Tuning a minibinder against a PRD domain protein

The target is a PRD domain-containing protein from the bacterial family Atopobiaceae, and the sequence used here may be just one domain of it.

Target sequence: MERDELDERIEVLRSCGFVDDAQARELEGMAEALVRECGVSRESEVLATLVTHVAAALRRVREGEPITPLAPETLQDVRESPVYEEALRIQRELLDIISTELPDAEKDFVLVHVGGLLLSQANE

The site is mostly helical. It mixes nonpolar target residues such as F18, F109 and V112 with polar ones such as T49 and H53, and it includes a charged patch formed by R59, R60, E63 and E65. The binder is an 86-residue miniprotein that meets this surface mainly through its first two helices.

Starting binder: MSALKKLFKFKYYIYKKILKIIKKYAKKSKNAKEFLKKLDKITYRMFYSILQFYKNNGLPDDDDSIEKIFKKFEKMFDKVAEFFEQ

Computed backbone of the complex, before any changes:
Amino acid sequence: MERDELDERIEVLRSCGFVDDAQARELEGMAEALVRECGVSRESEVLATLVTHVAAALRRVREGEPITPLAPETLQDVRESPVYEEALRIQRELLDIISTELPDAEKDFVLVHVGGLLLSQANE
Amino acid sequence: MSALKKLFKFKYYIYKKILKIIKKYAKKSKNAKEFLKKLDKITYRMFYSILQFYKNNGLPDDDDSIEKIFKKFEKMFDKVAEFFEQ
């Protein structure tokens, strides 16, 4: 069976040590959950981007590399998005899949990416 | 939403390009992880810059301004990819 592009992306990240084996499995589980919950295609560019973002966040936390939090006005824009409540619900589900506890700044960036995915599913 | 969608698409293709190169030429390189860490920092800066521009200008239909930002970062990614192919 041929490996799809998303599986290959995760494998490259794992094989070079950017994420470890457990994190790679969590990323695969996260992708499957998004396909089920959001109906997004596994070939979706936004899905691949979200998975890659979370991989980077997991690496940053594992290696103690903090990020600059989103500006308050940007967070307000996210809260005013029509997909905000759904994005928040999905973000919580994804956070339950990964074993790493993300700091709030990282959780907010995940929320933005989930929001972006949901907006890509809408006919805007 | 056009600007955010373009941002995600651009980020997707940059990572696709870089990961393909790593898979083909530098999978065995001890520098692959460090390269991806640098890519992460660059893409984070790009993402933050696009969000700040989008908020300040309120222009989801202004692809020209966003494209200028993308071209700036694309040149950085091309140089990094070129180095890695050696």
């Amino acid at each position: 069976m041929e490996r799809d592009e998303l599986d290959e992306r995760i494998e490259v990240l794992r094989s070079c040590g950017f994420v470890d084996d457990a994190q790679a499995r969590e990323l695969e589980g996260m992708a499957e959950a998004l396909v089920r919950e959001c109906g997004v295609s596994r070939e979706s560019e936004v899905l691949a981007t979200l998975v890659t973002h979370v991989a980077a966040a997991l690496r940053r936390v594992r290696e103690g590399e903090p990020i600059t939090p989103l500006a308050p006005e940007t967070l307000q824009d996210v809260r005013e998005s029509p997909v905000y409540e759904e994005a928040l619900r999905i973000q919580r589900e994804l956070l339950d899949i990964i074993s790493t506890e993300l700091p709030d700044a990282e959780k907010d960036f995940v929320l933005v990416h989930v929001g972006g995915l949901l907006l890509s599913q809408a006919n805007e | 939403m056009s600007a955010l969608k373009k941002l995600f698409k651009f980020k997707y293709y940059i990572y696709k390009k870089i990961l393909k190169i790593i898979k083909k030429y530098a999978k065995k390189s001890k520098n692959a992880k460090e390269f991806l860490k640098k890519l992460d920092k660059i893409t984070y800066r790009m993402f933050y810059s696009i969000l700040q521009f989008y908020k300040n200008n309120g222009l989801p239909d202004d692809d020209d301004s966003i494209e200028k930002i993308f071209k700036k970062f694309e040149k950085m990614f091309d140089k990094v990819a070129e180095f890695f192919e050696q």

All the structures here, and all the effects on binding drawn from them, are computed rather than measured. Each mutant is made from the best design so far and compared with it.

Q: What does L51V do in the binder's second helix?

A: Predicted affinity decreases. L51 only grazes target L70, yet with the shorter, beta-branched valine the binder has no reliable placement on the target. So faint a contact does not explain the result. Leucine stays.

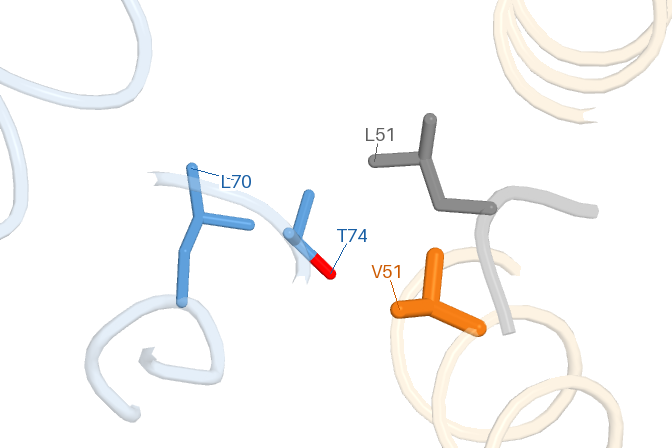
Binder edit L51V beside target L70 and T74, with the old side chain in gray, the new one in orange and target residues in blue. Here and below, any dashes link polar atoms that lie close in one sampled model; the text counts only contacts that most of the models share.

Q: What happens when Y15D in the first helix is paired with K41R in the second?

A: The pair is predicted to stabilize the complex greatly. Y15 rests on target T52, whereas D15 sits against target T49 and H53 and hydrogen bonds to the histidine. K41 hardly reaches target E65, but R41 forms a salt bridge with it, despite lying near the positive target R59.

The whole binder also shifts, and its F8 leaves target V46, T49 and H113 for V112. Both new side chains find suitable polar partners, so neither can take sole credit. Both edits are carried forward.

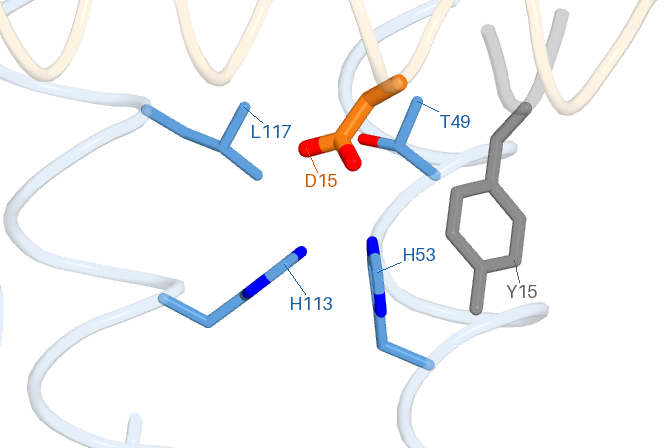
Y15D with target T49, H53, H113 and L117, the old binder laid onto the new pose.

Q: How does the binder fare with K16G in the first helix and F47H in the second?

A: It is a poorer predicted binder. K16 lies against target E45, which glycine scarcely reaches, and position 47 trades the nonpolar target F109 and V112 for H53. Lost packing or glycine's tendency to loosen a helix could be responsible, but the edits cannot be separated. Neither is kept.

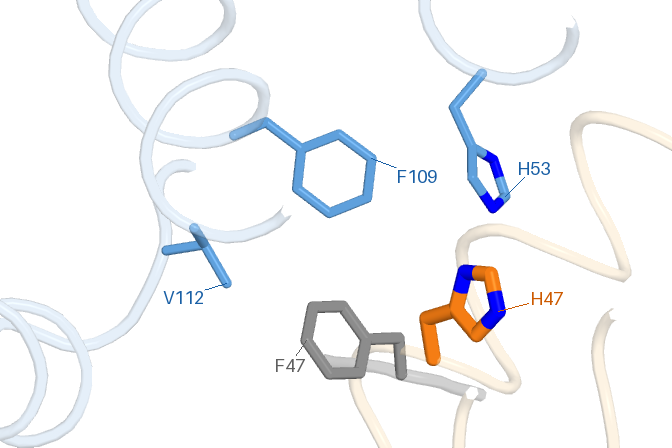
F47H with target H53, F109 and V112.

Q: What about F8L, early in the first helix?

A: This edit is predicted to impair binding. The F8 ring covers target V112 and G116, while leucine keeps G116 and exchanges V112 for L119. Glycine leaves the target's helix backbone exposed, and a broad ring may cover that spot better than a branched side chain. F8 remains.

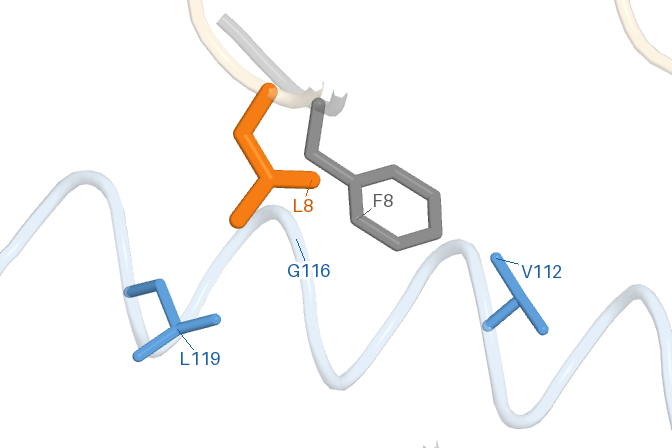
F8L with target V112, G116 and L119.

Q: What comes of combining M1N, at the binder's N-terminus, with D15L?

A: Predicted affinity is much lower, and no dependable bound arrangement emerges. M1 normally touches target P82, and D15 hydrogen bonds to target H53. Leucine cannot make that bond and puts a nonpolar group among polar neighbors. That is a plausible cause, though M1N may contribute too. Both edits are dropped.

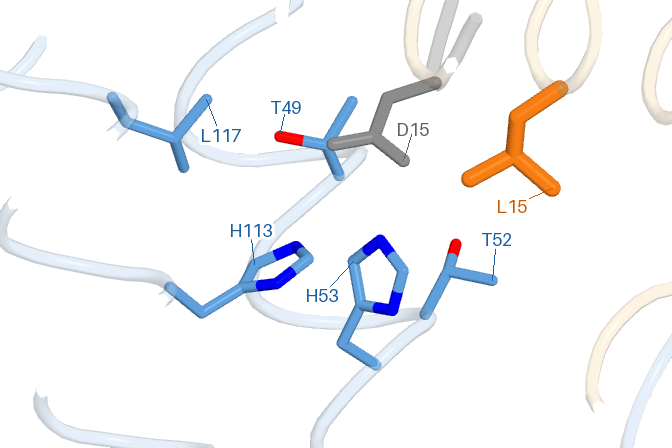
D15L with target T49, T52, H53, H113 and L117, the mutant laid onto the earlier design's pose.

Q: What is the effect of D40N in the second helix?

A: It is predicted to destabilize the complex severely. D40 forms salt bridges with target R59 and R60, although the negative target E65 is close by. Asparagine has nearly the same shape but no charge, and the mutant cannot be placed with confidence. Charge therefore seems to be what matters, and D40 stays.

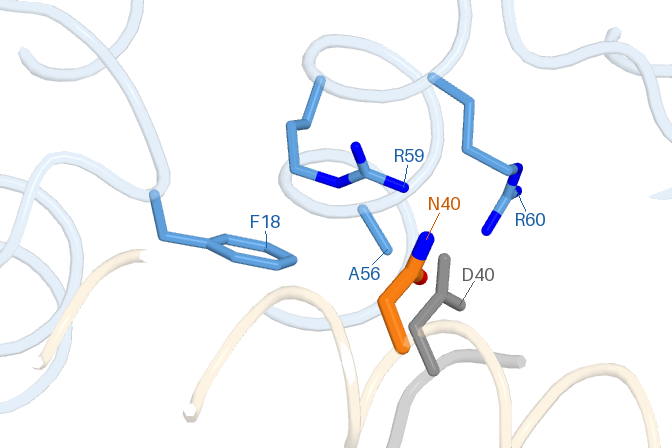
D40N with target F18, A56, R59 and R60, the mutant laid onto the earlier design's pose.

Q: And D40T at the same position?

A: Predicted affinity decreases sharply. Threonine settles against target F18 and A56, but the salt bridges to the arginines disappear, and binder D15, L19 and L51 lose some packing. Nonpolar contact here apparently cannot replace the negative charge, so the edit is set aside.

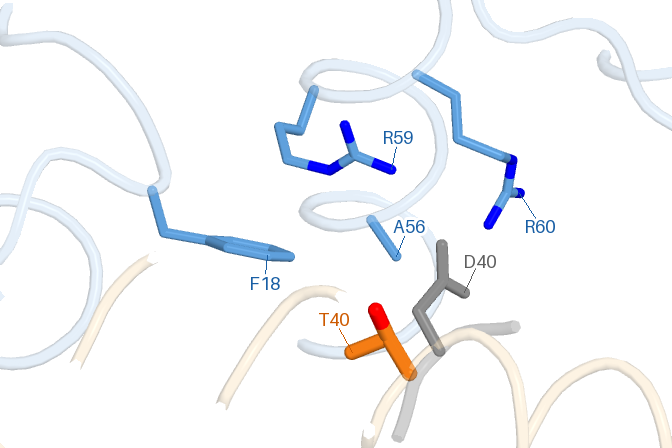
D40T with target F18, A56, R59 and R60.

Q: How does K33Q, near the start of the second helix, play out?

A: Predicted affinity is lower. K33 lies along target C16 and G17 and pairs with target E63. Glutamine preserves the packing and adds a hydrogen bond to the C16 backbone, but gives up the salt bridge, which seems to be worth more. Lysine is retained.

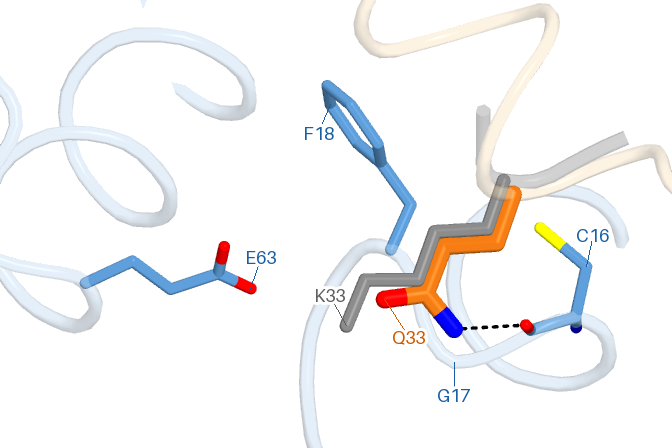
K33Q with target C16, G17, F18 and E63.

Q: One helical turn along, what does K37F do?

A: It is predicted to impair binding badly, leaving the binder's position uncertain. K37 runs against target F18 and R59 and forms a salt bridge with target E63. Phenylalanine removes a positive charge from beside R59, but losing the bridge and fitting in a rigid ring probably cost far more. K37 stays.

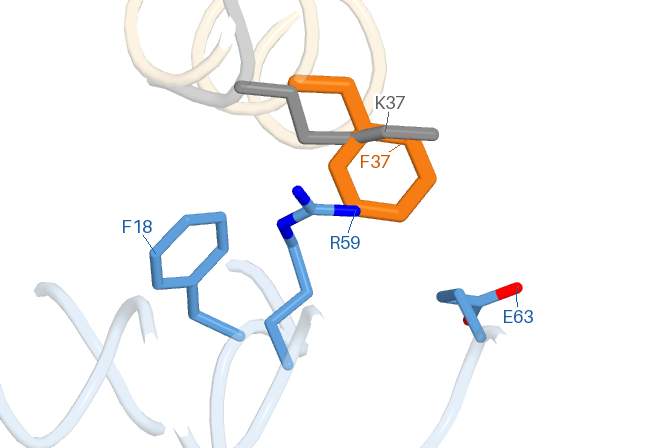
K37F with target F18, R59 and E63.

Q: What if position 8 takes a different ring, with F8H?

A: The mutant is a poorer predicted binder and is not kept. Histidine touches target V112 and G116, as phenylalanine does, and adds target L119, so the contacts alone do not explain the loss. Taken with F8L, it suggests a preference for a side chain that is both aromatic and nonpolar.

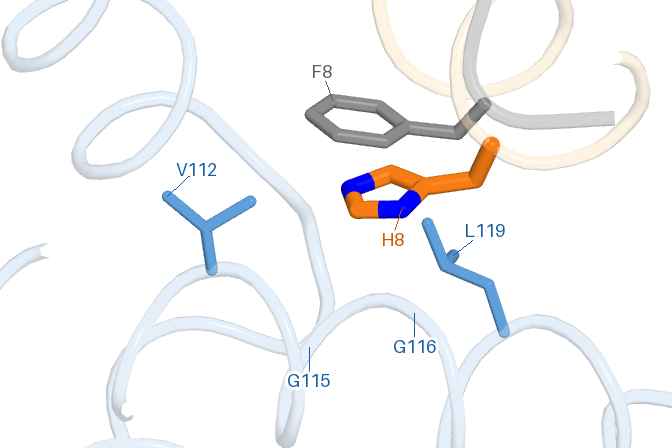
F8H with target V112, G115, G116 and L119.

Q: What follows from K11L in the first helix?

A: Predicted affinity is far lower. K11 only brushes target H53 and H113, and leucine makes no consistent contact at all. Binder D15 also loses its packing against target H53, as does binder L19 against target T49. The edit may disturb how the helix sits, and it is discarded.

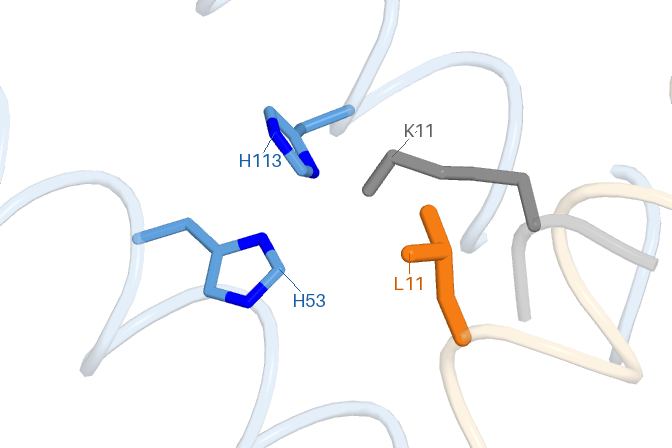
K11L with target H53 and H113.

Q: How do L4N in the first helix and D40W in the second behave together?

A: They are predicted to destabilize the complex strongly, and the mutant has no trustworthy pose. L4 normally leans on target D77 and L119, and asparagine makes that position polar. Tryptophan puts an uncharged bulk where D40 pairs with target R59 and R60. The other D40 mutants make this a likely cause, while the effect of L4N is unknown. Neither goes forward.

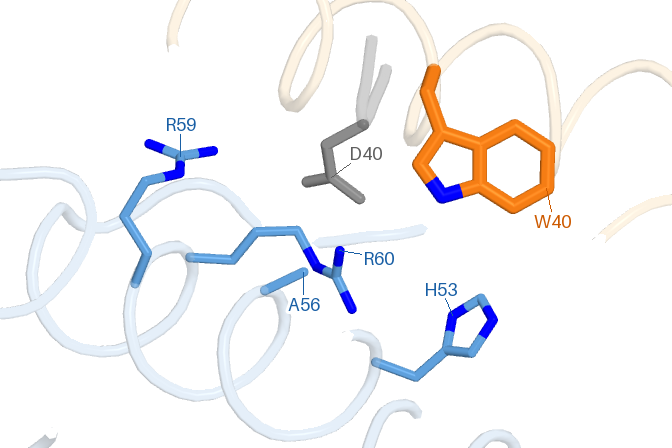
D40W with target H53, A56, R59 and R60, the mutant laid onto the earlier design's pose.

Q: What does K55H do toward the end of the second helix?

A: Predicted affinity increases greatly. In the best design so far, K55 simply rests against target E73. Histidine keeps that contact and adds a hydrogen bond to target T74, while binder Y48 gains one to the backbone of target T68. The compact polar ring seems well matched to the threonine hydroxyl and may help seat this end of the helix. K55H is carried forward.

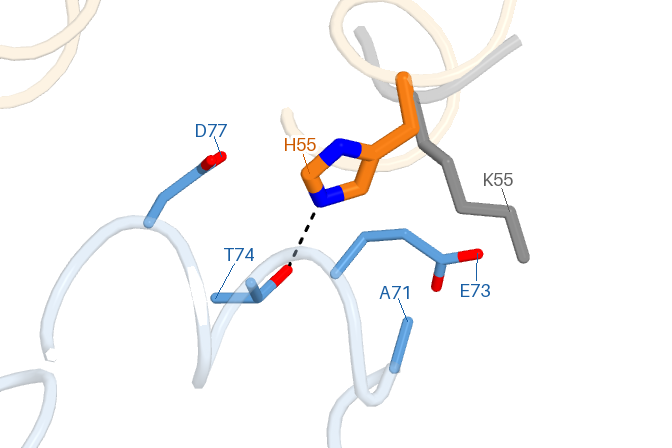
K55H with target A71, E73, T74 and D77.

Q: How does the complex respond to L19F in the first helix?

A: This is a much poorer predicted binder. L19 nestles among target R9, E45, A48 and T49, with a backbone hydrogen bond to R9. Phenylalanine touches only target E5 and R9, and binder K9 loses its hold on target S120. The ring is probably too bulky for the space leucine fills, so L19 stays.

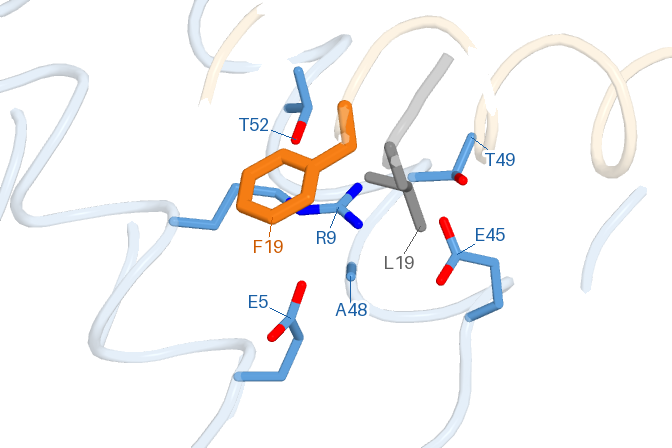
L19F with target E5, R9, E45, A48, T49 and T52.

Q: What about Y44N in the middle of the second helix?

A: It is predicted to improve binding. Y44 contacts target R60, I67 and F109, while asparagine keeps only F109. Nearby, binder F47 moves from target F109 and V112 to H113. The contacts offer no clear reason for the gain, though a smaller side chain may let its neighbors settle. Y44N joins the best design so far.

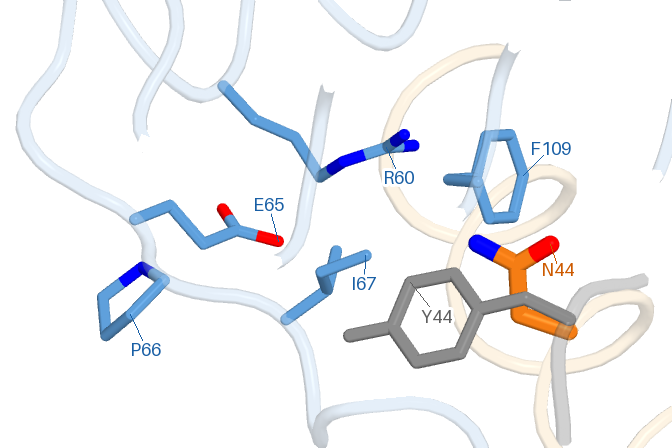
Y44N with target R60, E65, P66, I67 and F109.

Q: What happens with Y12A and L19F together in the first helix?

A: Predicted affinity decreases steeply. Y12 spans target E45, V46, L117 and S120 and hydrogen bonds to the V46 backbone, whereas alanine reaches only E45. F19 stays by target R9 but leaves E45, A48 and T49 for V12, L13 and T52. Either change could hurt, and both are dropped.

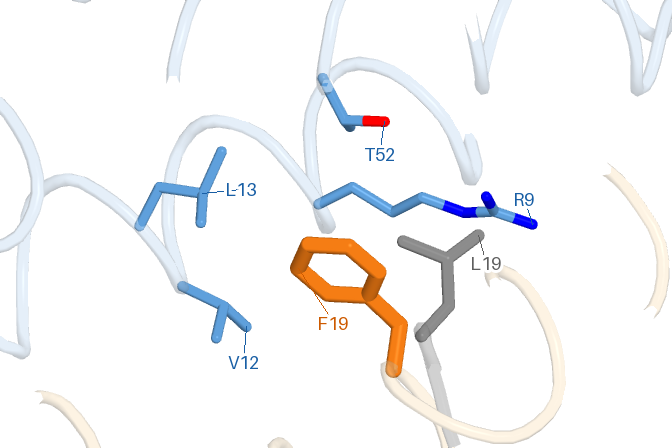
L19F with target R9, V12, L13 and T52, the old binder laid onto the new pose.

Q: What does F8L do now that the binder carries H55 and N44?

A: It is predicted to impair binding greatly. F8 now covers target V112, G116 and L119, and leucine holds only G116. Binder K5 and K9 also let go of target A122 and S120, respectively, and a new hydrogen bond from binder K11 to target H53 does not appear to compensate. The ring may anchor this end of the helix, and it stays.

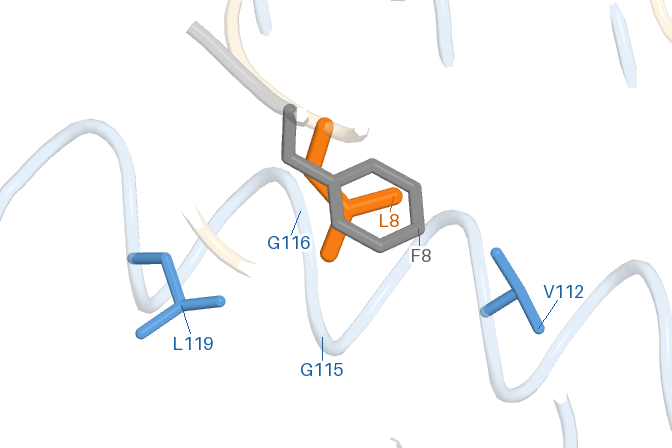
F8L with target V112, G115, G116 and L119.

Q: And L19F alone, with N44 in place?

A: Predicted affinity is again much lower. Of leucine's target partners, phenylalanine retains only R9, and binder L4, K5 and F8 each lose a contact despite some gains along the helix. This fits a ring too large for the site. Since L19F is so costly by itself, the earlier double mutant says little about Y12A. The edit is not kept.

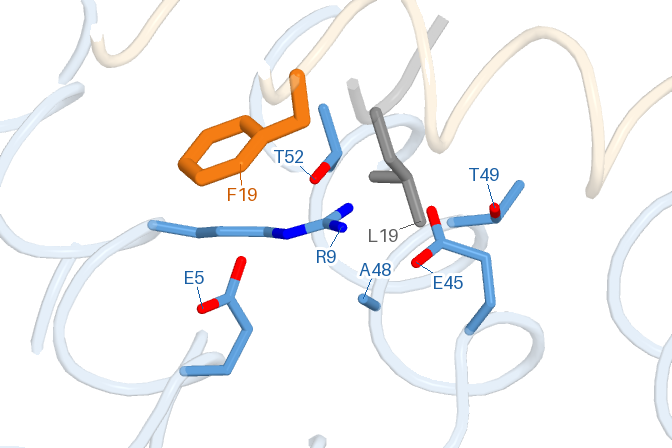
L19F with target E5, R9, E45, A48, T49 and T52.

The best design overall carries Y15D, K41R, Y44N and K55H. It is a far better predicted binder than the starting design, and its interface is modelled with confidence.

Final binder: MSALKKLFKFKYYIDKKILKIIKKYAKKSKNAKEFLKKLDRITNRMFYSILQFYHNNGLPDDDDSIEKIFKKFEKMFDKVAEFFEQ

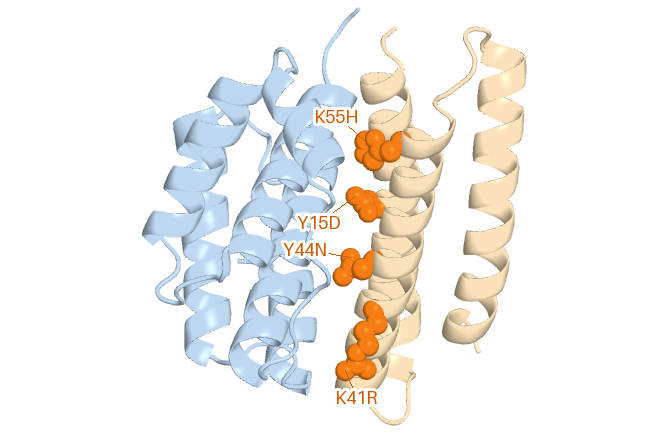
The whole final complex, with the target in pale blue, the binder in pale orange and the side chains that differ from the start as orange spheres.

Along the binder's first helix, the predictions favor a close fit of shape and polarity. Position 8 does best with a nonpolar ring over target V112, G116 and L119, and position 19 with leucine among target R9, E45, A48 and T49. Between them, polar side chains are favored: K11 hydrogen bonds to target H113 and D15 to target H53, although position 15 is only ever edited alongside another. Binder Y12 makes broad contact, but its own contribution is untested.

Along the second helix, the predictions favor complementary charge. Position 40 needs a negative side chain facing target R59 and R60, and lysines at 33 and 37 pair with target E63. Binder R41 pairs with target E65, though its benefit cannot be separated from that of D15. Farther along, asparagine is preferred to tyrosine at 44, leucine to valine at 51, and a histidine that hydrogen bonds to target T74 to lysine at 55.

The changes to avoid, by these predictions, are removing the charge at binder positions 33, 37 or 40, putting leucine opposite the target's histidines, trading F8 for a smaller or more polar side chain, and crowding position 19 with a ring.